# Tuning a nanobody against a Nocardia SseB-domain protein

The target is an SseB N-terminal domain-containing protein from Nocardia, possibly just one domain of it. Its site combines hydrophobic side chains on several strands with neighboring loops and helices.

Target sequence: MSDTDGRDTLRSEIHAFYAGFGQPEALQAAFRQAALFVPVTDEERVTISHLGGIDWLCAFTSIEEYARFMMTRGYLTEGGIEAEREYRYHTLSGWRLLDYAESRDQPTGVAVDIIGSTPMAFPPEVTE

Starting nanobody, 120 residues: EVQLAESGGGLVEPGGSLRLSCAASGRTIIDYPLGWGRQAPGKQRELVATIGLFGKARYVDSVKGRFTISRDNAKNTVYLQMNSLKPEDTAVYYCNATLRVMFGGTYDSWGQGTQVTVSS

This is the structural model for those sequences.
Amino acid sequence: MSDTDGRDTLRSEIHAFYAGFGQPEALQAAFRQAALFVPVTDEERVTISHLGGIDWLCAFTSIEEYARFMMTRGYLTEGGIEAEREYRYHTLSGWRLLDYAESRDQPTGVAVDIIGSTPMAFPPEVTE
Amino acid sequence: EVQLAESGGGLVEPGGSLRLSCAASGRTIIDYPLGWGRQAPGKQRELVATIGLFGKARYVDSVKGRFTISRDNAKNTVYLQMNSLKPEDTAVYYCNATLRVMFGGTYDSWGQGTQVTVSS
């Protein structure tokens, strides 16, 4: 199984956590290295979710997960022909996403494959 | 801002049934599994059931076969049908939205709670 973008490795580590066999260091390393699909709006703004006092940057391990999220949130409208508009996303590593999250004024983390069957959140670093 | 409002609690005899309802709202609430937790006197709050947007339900062992969670996505409402109630099910029941985090914890929002009392 070839994994030049790190997404398959990250999915495997997430599934290992859900199965009760996860290793935190391996999951964190896989996340930092993975090139994730990050949805953007027509105005080039990243997509945010919110829970527990934290803003969550939304990122995806596959086009399928990205498409499911976009359809569910209504970003890919079902208004007939407009439903064929081009999917807009960047590909960013988990470590770049964390760097961007750290630059924000609000406590911000990264939620991977949100709305999917095995979502996994990478919370903001604790500051002292 | 996530808001969760529970209803349906009450007093019931052992073996009886109750149905709890929770109205959930918030700009991004659709992103999260919804569920129910409970807290009995002197005990820690525990999740008892969760359900994702597409209907996948999960239960703790102590309620499997007796409780059924369901979700109405059009209304952002989650229900807990509780059958064959036992005195040990007595607790405050809280509606919940949750997100799993990498070190084995969760980030959660909880409602105000509704009392369920099972006694003769």

Numbering runs sequentially along each chain, not by an antibody scheme. The binder's CDR1 lies against target Ser49 to Leu51, while CDR3 covers target Trp56 and pairs with the backbone of target Ala121.

Every structure here is modeled, and every binding outcome is computed rather than measured. Each trial alters the baseline, the best design so far.

## Trial 1: Position 108

Changing aspartate 108 to asparagine in CDR3 is predicted to be harmless, and the baseline stands. Aspartate grazes target Gly52, and asparagine grazes both that residue and Leu51, so the charge seems unimportant here.

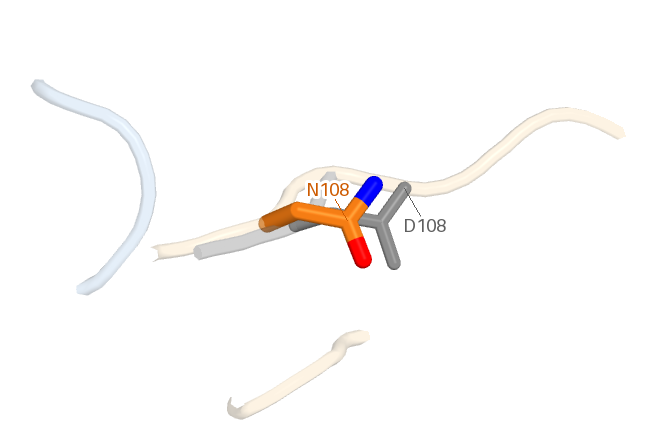
Aspartate 108 to asparagine, old side chain gray and new orange, with no target residue (blue in other close-ups) near enough to draw. Throughout, dashed lines are the polar contacts of just the one model drawn; a bond that most other predictions lack is treated as absent in the text.

## Trial 2: Position 58

In CDR2, arginine 58 to tyrosine comes out level in the prediction and is not kept. Arginine only brushes target Ser117, and the ring finds no lasting partner.

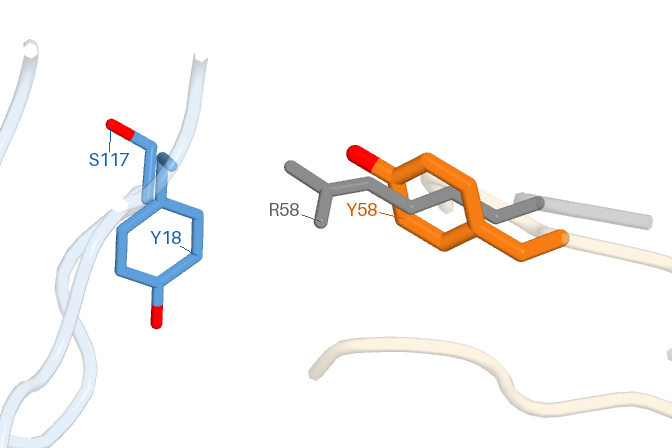
Arginine 58 to tyrosine, with target Tyr18 and Ser117.

## Trial 3: Position 107

With tyrosine 107 changed to glycine in CDR3, the design is predicted to bind more weakly. The ring lies against target Ile54, Trp56 and Pro123. Glycine probably leaves that hydrophobic patch uncovered, though this variant cannot be placed reliably.

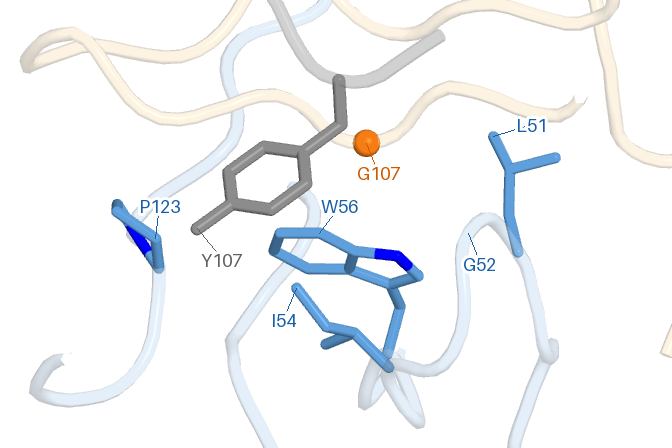
Tyrosine 107 to glycine, with target Ile54, Trp56 and Pro123.

## Trial 4: Positions 102, 103 and 108

Methionine 102 to tryptophan, phenylalanine 103 to tyrosine and aspartate 108 to asparagine, all in CDR3, give a new baseline predicted to bind far more tightly.

Tryptophan keeps methionine's contacts with target Pro24, Gln28 and Phe122 and its backbone hydrogen bond to Ala121, while adding Leu27 and Met120. Tyr103 meets target Pro123, where phenylalanine had no stable contact, and binder Val101 shifts from target Ala121 to Pro123. Fuller hydrophobic packing is a plausible cause, but this trial cannot apportion the credit.

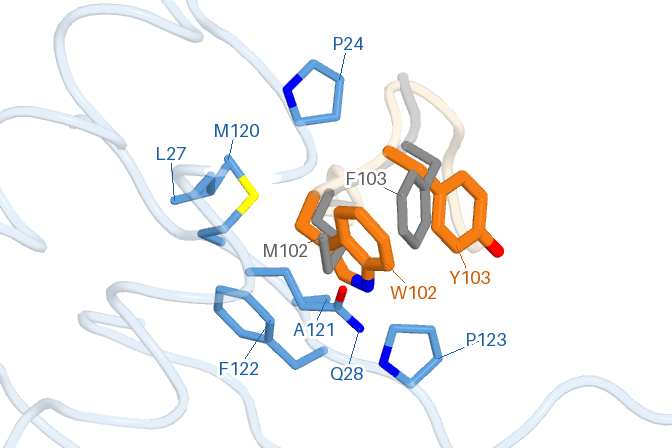
Methionine 102 to tryptophan and phenylalanine 103 to tyrosine, with target Leu27, Met120 and Pro123.

## Trial 5: Position 32

Tyrosine 32 to glutamine in CDR1 comes out far behind in the prediction. Tyrosine hydrogen-bonds to target Ser49 and the His50 backbone while resting against His50, Leu51 and Ile114. Glutamine retains only the Ser49 bond, and binder Asp31 loses target Ser49 and Ile114, suggesting that the ring also positions its neighbor.

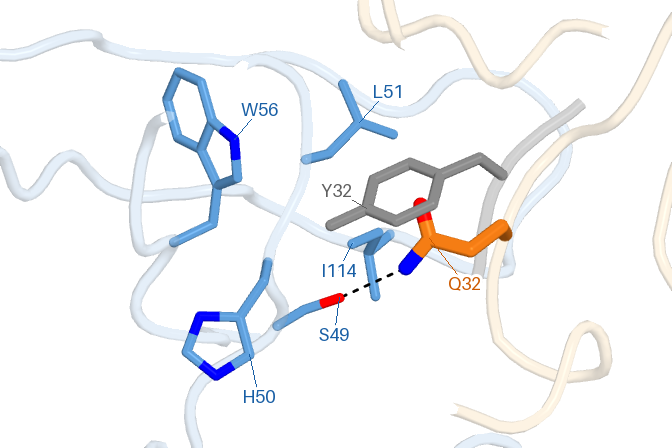
Tyrosine 32 to glutamine, with target Ser49, His50, Leu51 and Ile114.

## Trial 6: Position 109

Serine 109 to aspartate in CDR3 is predicted to be helpful and joins the baseline. Serine hardly reaches target Leu51, whereas aspartate sits against it and hydrogen-bonds to the target's Gly52 backbone. A carboxylate is a good acceptor for a backbone amide, which may secure this end of the loop.

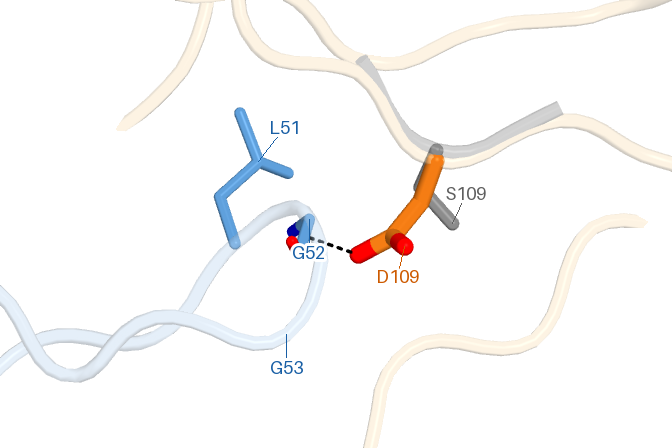
Serine 109 to aspartate, with target Leu51 and Gly52.

## Trial 7: Positions 28, 32 and 104

Combining threonine 28 to proline and tyrosine 32 to leucine in CDR1 with glycine 104 to glutamate in CDR3 gives a design predicted to bind far worse.

Proline loses threonine's contact with target Ser49 and its bond to the His50 backbone. Leucine cannot supply tyrosine's hydrogen bonds and only skims the surface. Position 104 brushes target Phe17 either way. The CDR1 losses look responsible, although no change is isolated.

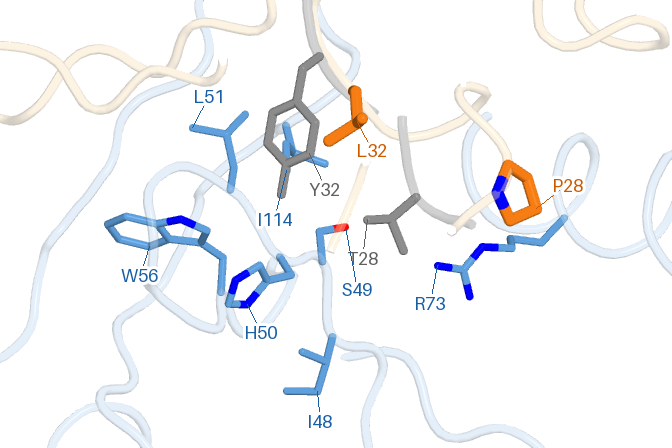
Tyrosine 32 to leucine and threonine 28 to proline, with target Ser49, His50 and Leu51.

## Trial 8: Position 28

Threonine 28 to phenylalanine comes out ahead in the prediction and is carried forward. The bond to the target's His50 backbone gives way to a ring lying across Ser49, His50 and Arg73. Binder Ile30 and Leu99 gain target Arg73 and Pro119, respectively, while binder Tyr32 loses target Ile114. Broader packing apparently outweighs the lost bond.

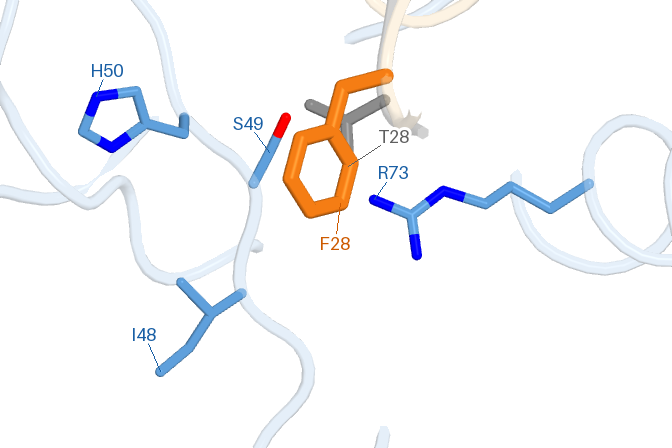
Threonine 28 to phenylalanine, with target Ser49, His50 and Arg73.

## Trial 9: Position 102

Returning tryptophan 102 to methionine is predicted to be harmful, so tryptophan stays. Methionine reaches the same target residues, but binder Arg100 loses target Phe17 and binder Val101 loses target Pro123. This isolates a contribution from tryptophan, whose rigid bulk may fill the site better and brace the loop.

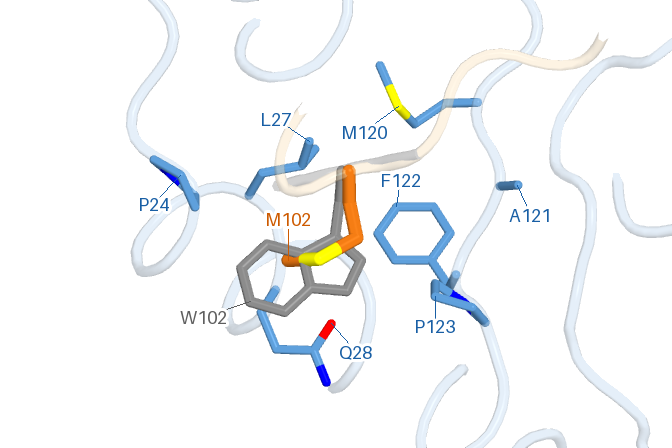
Tryptophan 102 to methionine, with target Pro24, Leu27, Met120 and Phe122.

## Trial 10: Positions 28, 104 and 107

With phenylalanine 28 to tyrosine, glycine 104 to arginine and tyrosine 107 to phenylalanine, the design is predicted to bind more weakly. All three positions keep their partners, although binder Ile30 and Leu99 lose target Arg73 and Pro119, and binder Tyr32 regains target Ile114. The contacts do not reveal which change is costly.

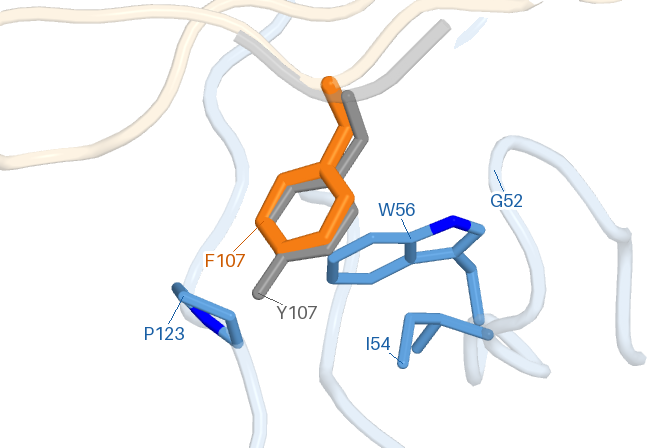
Tyrosine 107 to phenylalanine, with target Ile54, Trp56 and Pro123.

## Trial 11: Position 103

Tyrosine 103 to methionine leaves predicted binding about the same, and the baseline holds. Methionine gives up the ring's contact with target Pro123 and just reaches Pro24, so that packing appears dispensable.

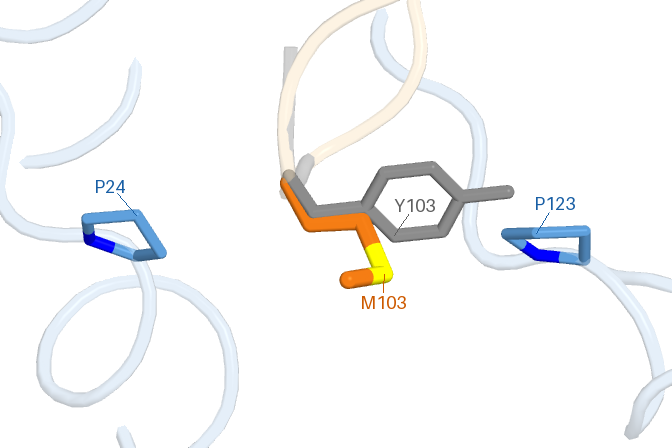
Tyrosine 103 to methionine, with target Pro24 and Pro123.

## Trial 12: Position 109

Changing aspartate 109 to proline is predicted to be very harmful. Contact with target Leu51 survives, but the bond to Gly52 disappears. Serine also lacks that bond, so the large penalty may additionally reflect proline's constraint on the backbone.

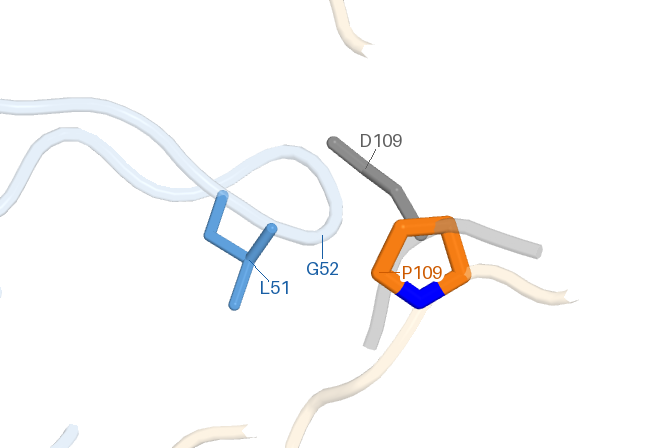
Aspartate 109 to proline, with target Leu51 and Gly52.

## Trial 13: Position 32

The tyrosine 32 to asparagine variant is predicted to bind far more weakly. Asparagine loses target Ser49, His50 and Leu51 and bonds instead to the Gly116 backbone. The short amide probably cannot span the gap that the ring fills.

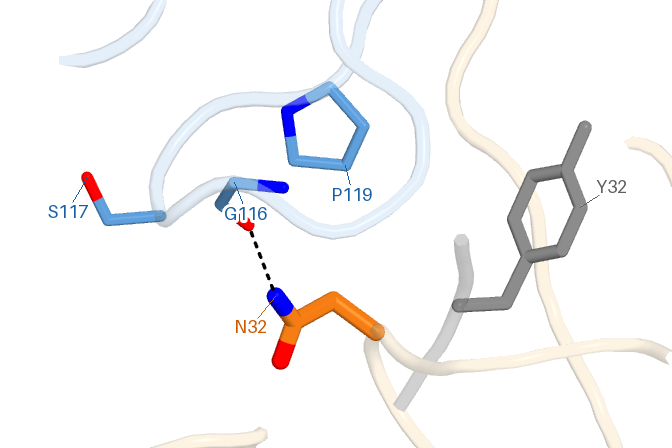
Tyrosine 32 to asparagine, the old binder laid onto the new pose, with target Gly116, Ser117 and Pro119.

## Trial 14: Position 101

Valine 101 to isoleucine in CDR3 is predicted to be harmless but is not adopted. Both rest against target Pro123, and the extra carbon finds no new partner.

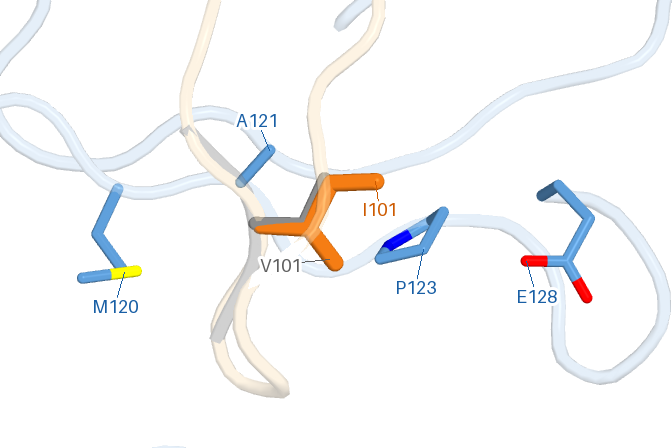
Valine 101 to isoleucine, with target Met120, Ala121 and Pro123.

## Trial 15: Position 30

In CDR1, isoleucine 30 to valine roughly ties in the prediction, leaving the baseline unchanged. Isoleucine touches target Thr72, Arg73, Leu76 and Ile115, while valine keeps only Leu76. The lost contacts seem to contribute little.

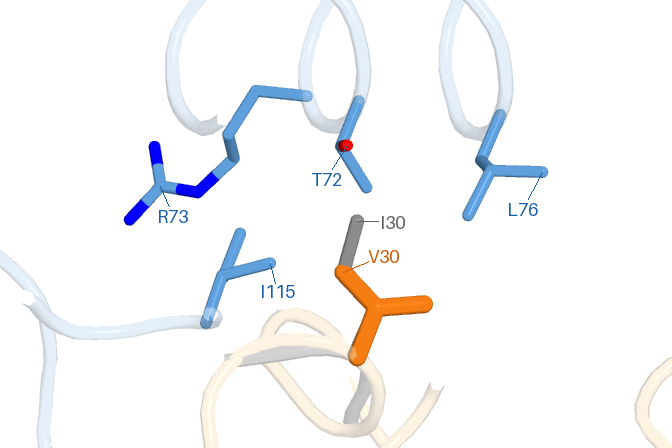
Isoleucine 30 to valine, with target Thr72, Arg73, Leu76 and Ile115.

## Trial 16: Position 108

Asparagine 108 to proline comes out behind in the prediction. Glancing contacts with target Leu51 and Gly52 vanish. Since aspartate and asparagine fare alike here, backbone restriction is a likelier cause than the loss of such light contacts.

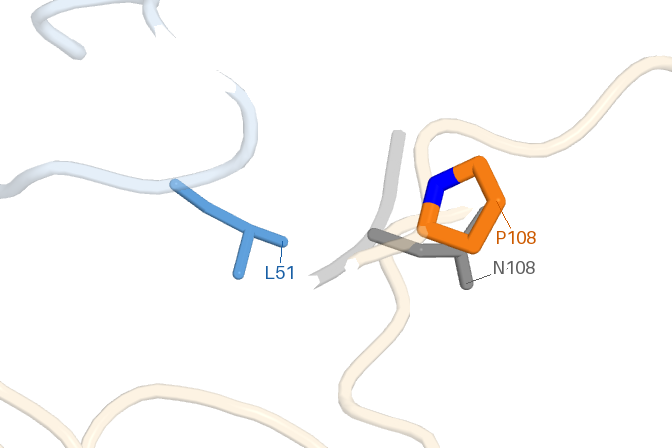
Asparagine 108 to proline, with target Leu51.

## Trial 17: Positions 100, 103 and 104

Arginine 100 to lysine, tyrosine 103 to proline and glycine 104 to tyrosine yield a design predicted to bind worse. Lysine keeps target Tyr18 and the backbone bond to Ala121 but trades Phe17 for Met120. Proline loses target Pro123, and the new tyrosine finds no stable partner. Adding proline while removing glycine may strain CDR3, though the effects cannot be separated.

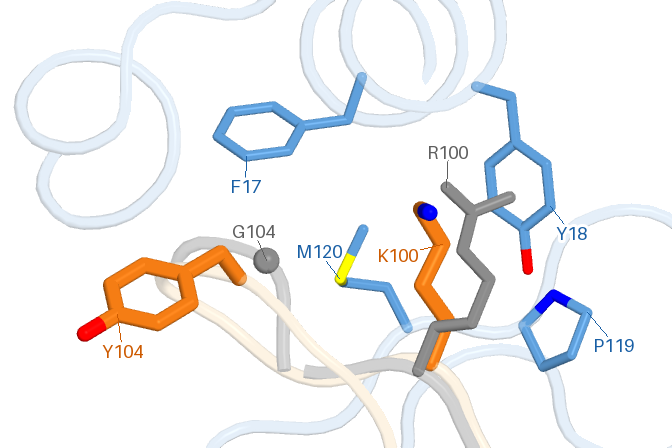
Arginine 100 to lysine and glycine 104 to tyrosine, with target Phe17, Tyr18 and Met120.

## Trial 18: Position 103

Tyrosine 103 to lysine is predicted to be neutral and is not kept. Lysine leaves target Pro123 and only grazes Pro24. As with methionine, this tolerance suggests an exposed position at the rim.

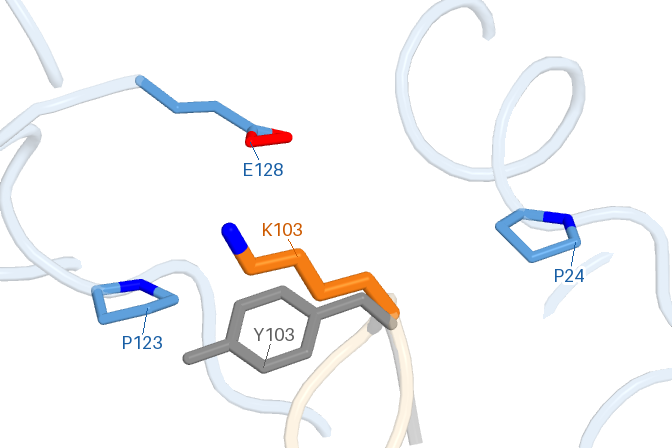
Tyrosine 103 to lysine, with target Pro24, Pro123 and Glu128.

## The final design

The best design comes from trial 8 and is predicted to bind far more tightly than the start, with a confidently modeled interface. It carries threonine 28 to phenylalanine, methionine 102 to tryptophan, phenylalanine 103 to tyrosine, aspartate 108 to asparagine and serine 109 to aspartate.

Final sequence: EVQLAESGGGLVEPGGSLRLSCAASGRFIIDYPLGWGRQAPGKQRELVATIGLFGKARYVDSVKGRFTISRDNAKNTVYLQMNSLKPEDTAVYYCNATLRVWYGGTYNDWGQGTQVTVSS

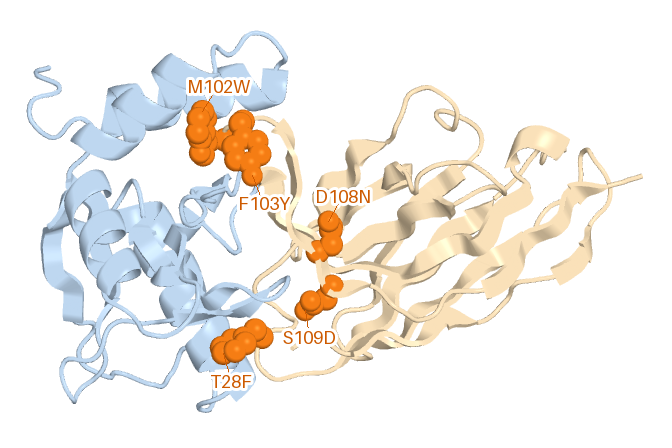
The final complex, target pale blue and binder pale orange, with side chains that differ from the start as orange spheres.

## What this target wants

The predictions favor aromatic side chains at four binder positions. In CDR1, Tyr32 combines packing with hydrogen bonds along target Ser49 to Leu51, and Phe28 spans target Ser49, His50 and Arg73. In CDR3, Trp102 sits among target Leu27, Met120 and Phe122, while Tyr107 covers target Ile54, Trp56 and Pro123.

The favored designs also bond to the target's main chain, with binder Asp109 reaching target Gly52 and the backbones of binder residues 100 and 102 pairing with target Ala121. Binder Asp31 forms a salt bridge with target Arg73, though no trial tests it.

Binder positions 30 and 101 tolerate the conservative swaps tried, and 103 accepts methionine or lysine. The predictions argue against replacing Tyr32 with smaller side chains, stripping the ring from 102 or 107, and placing proline at 108 or 109. Every design that replaces binder Gly104 falls behind too, but always alongside other changes, so its role remains open.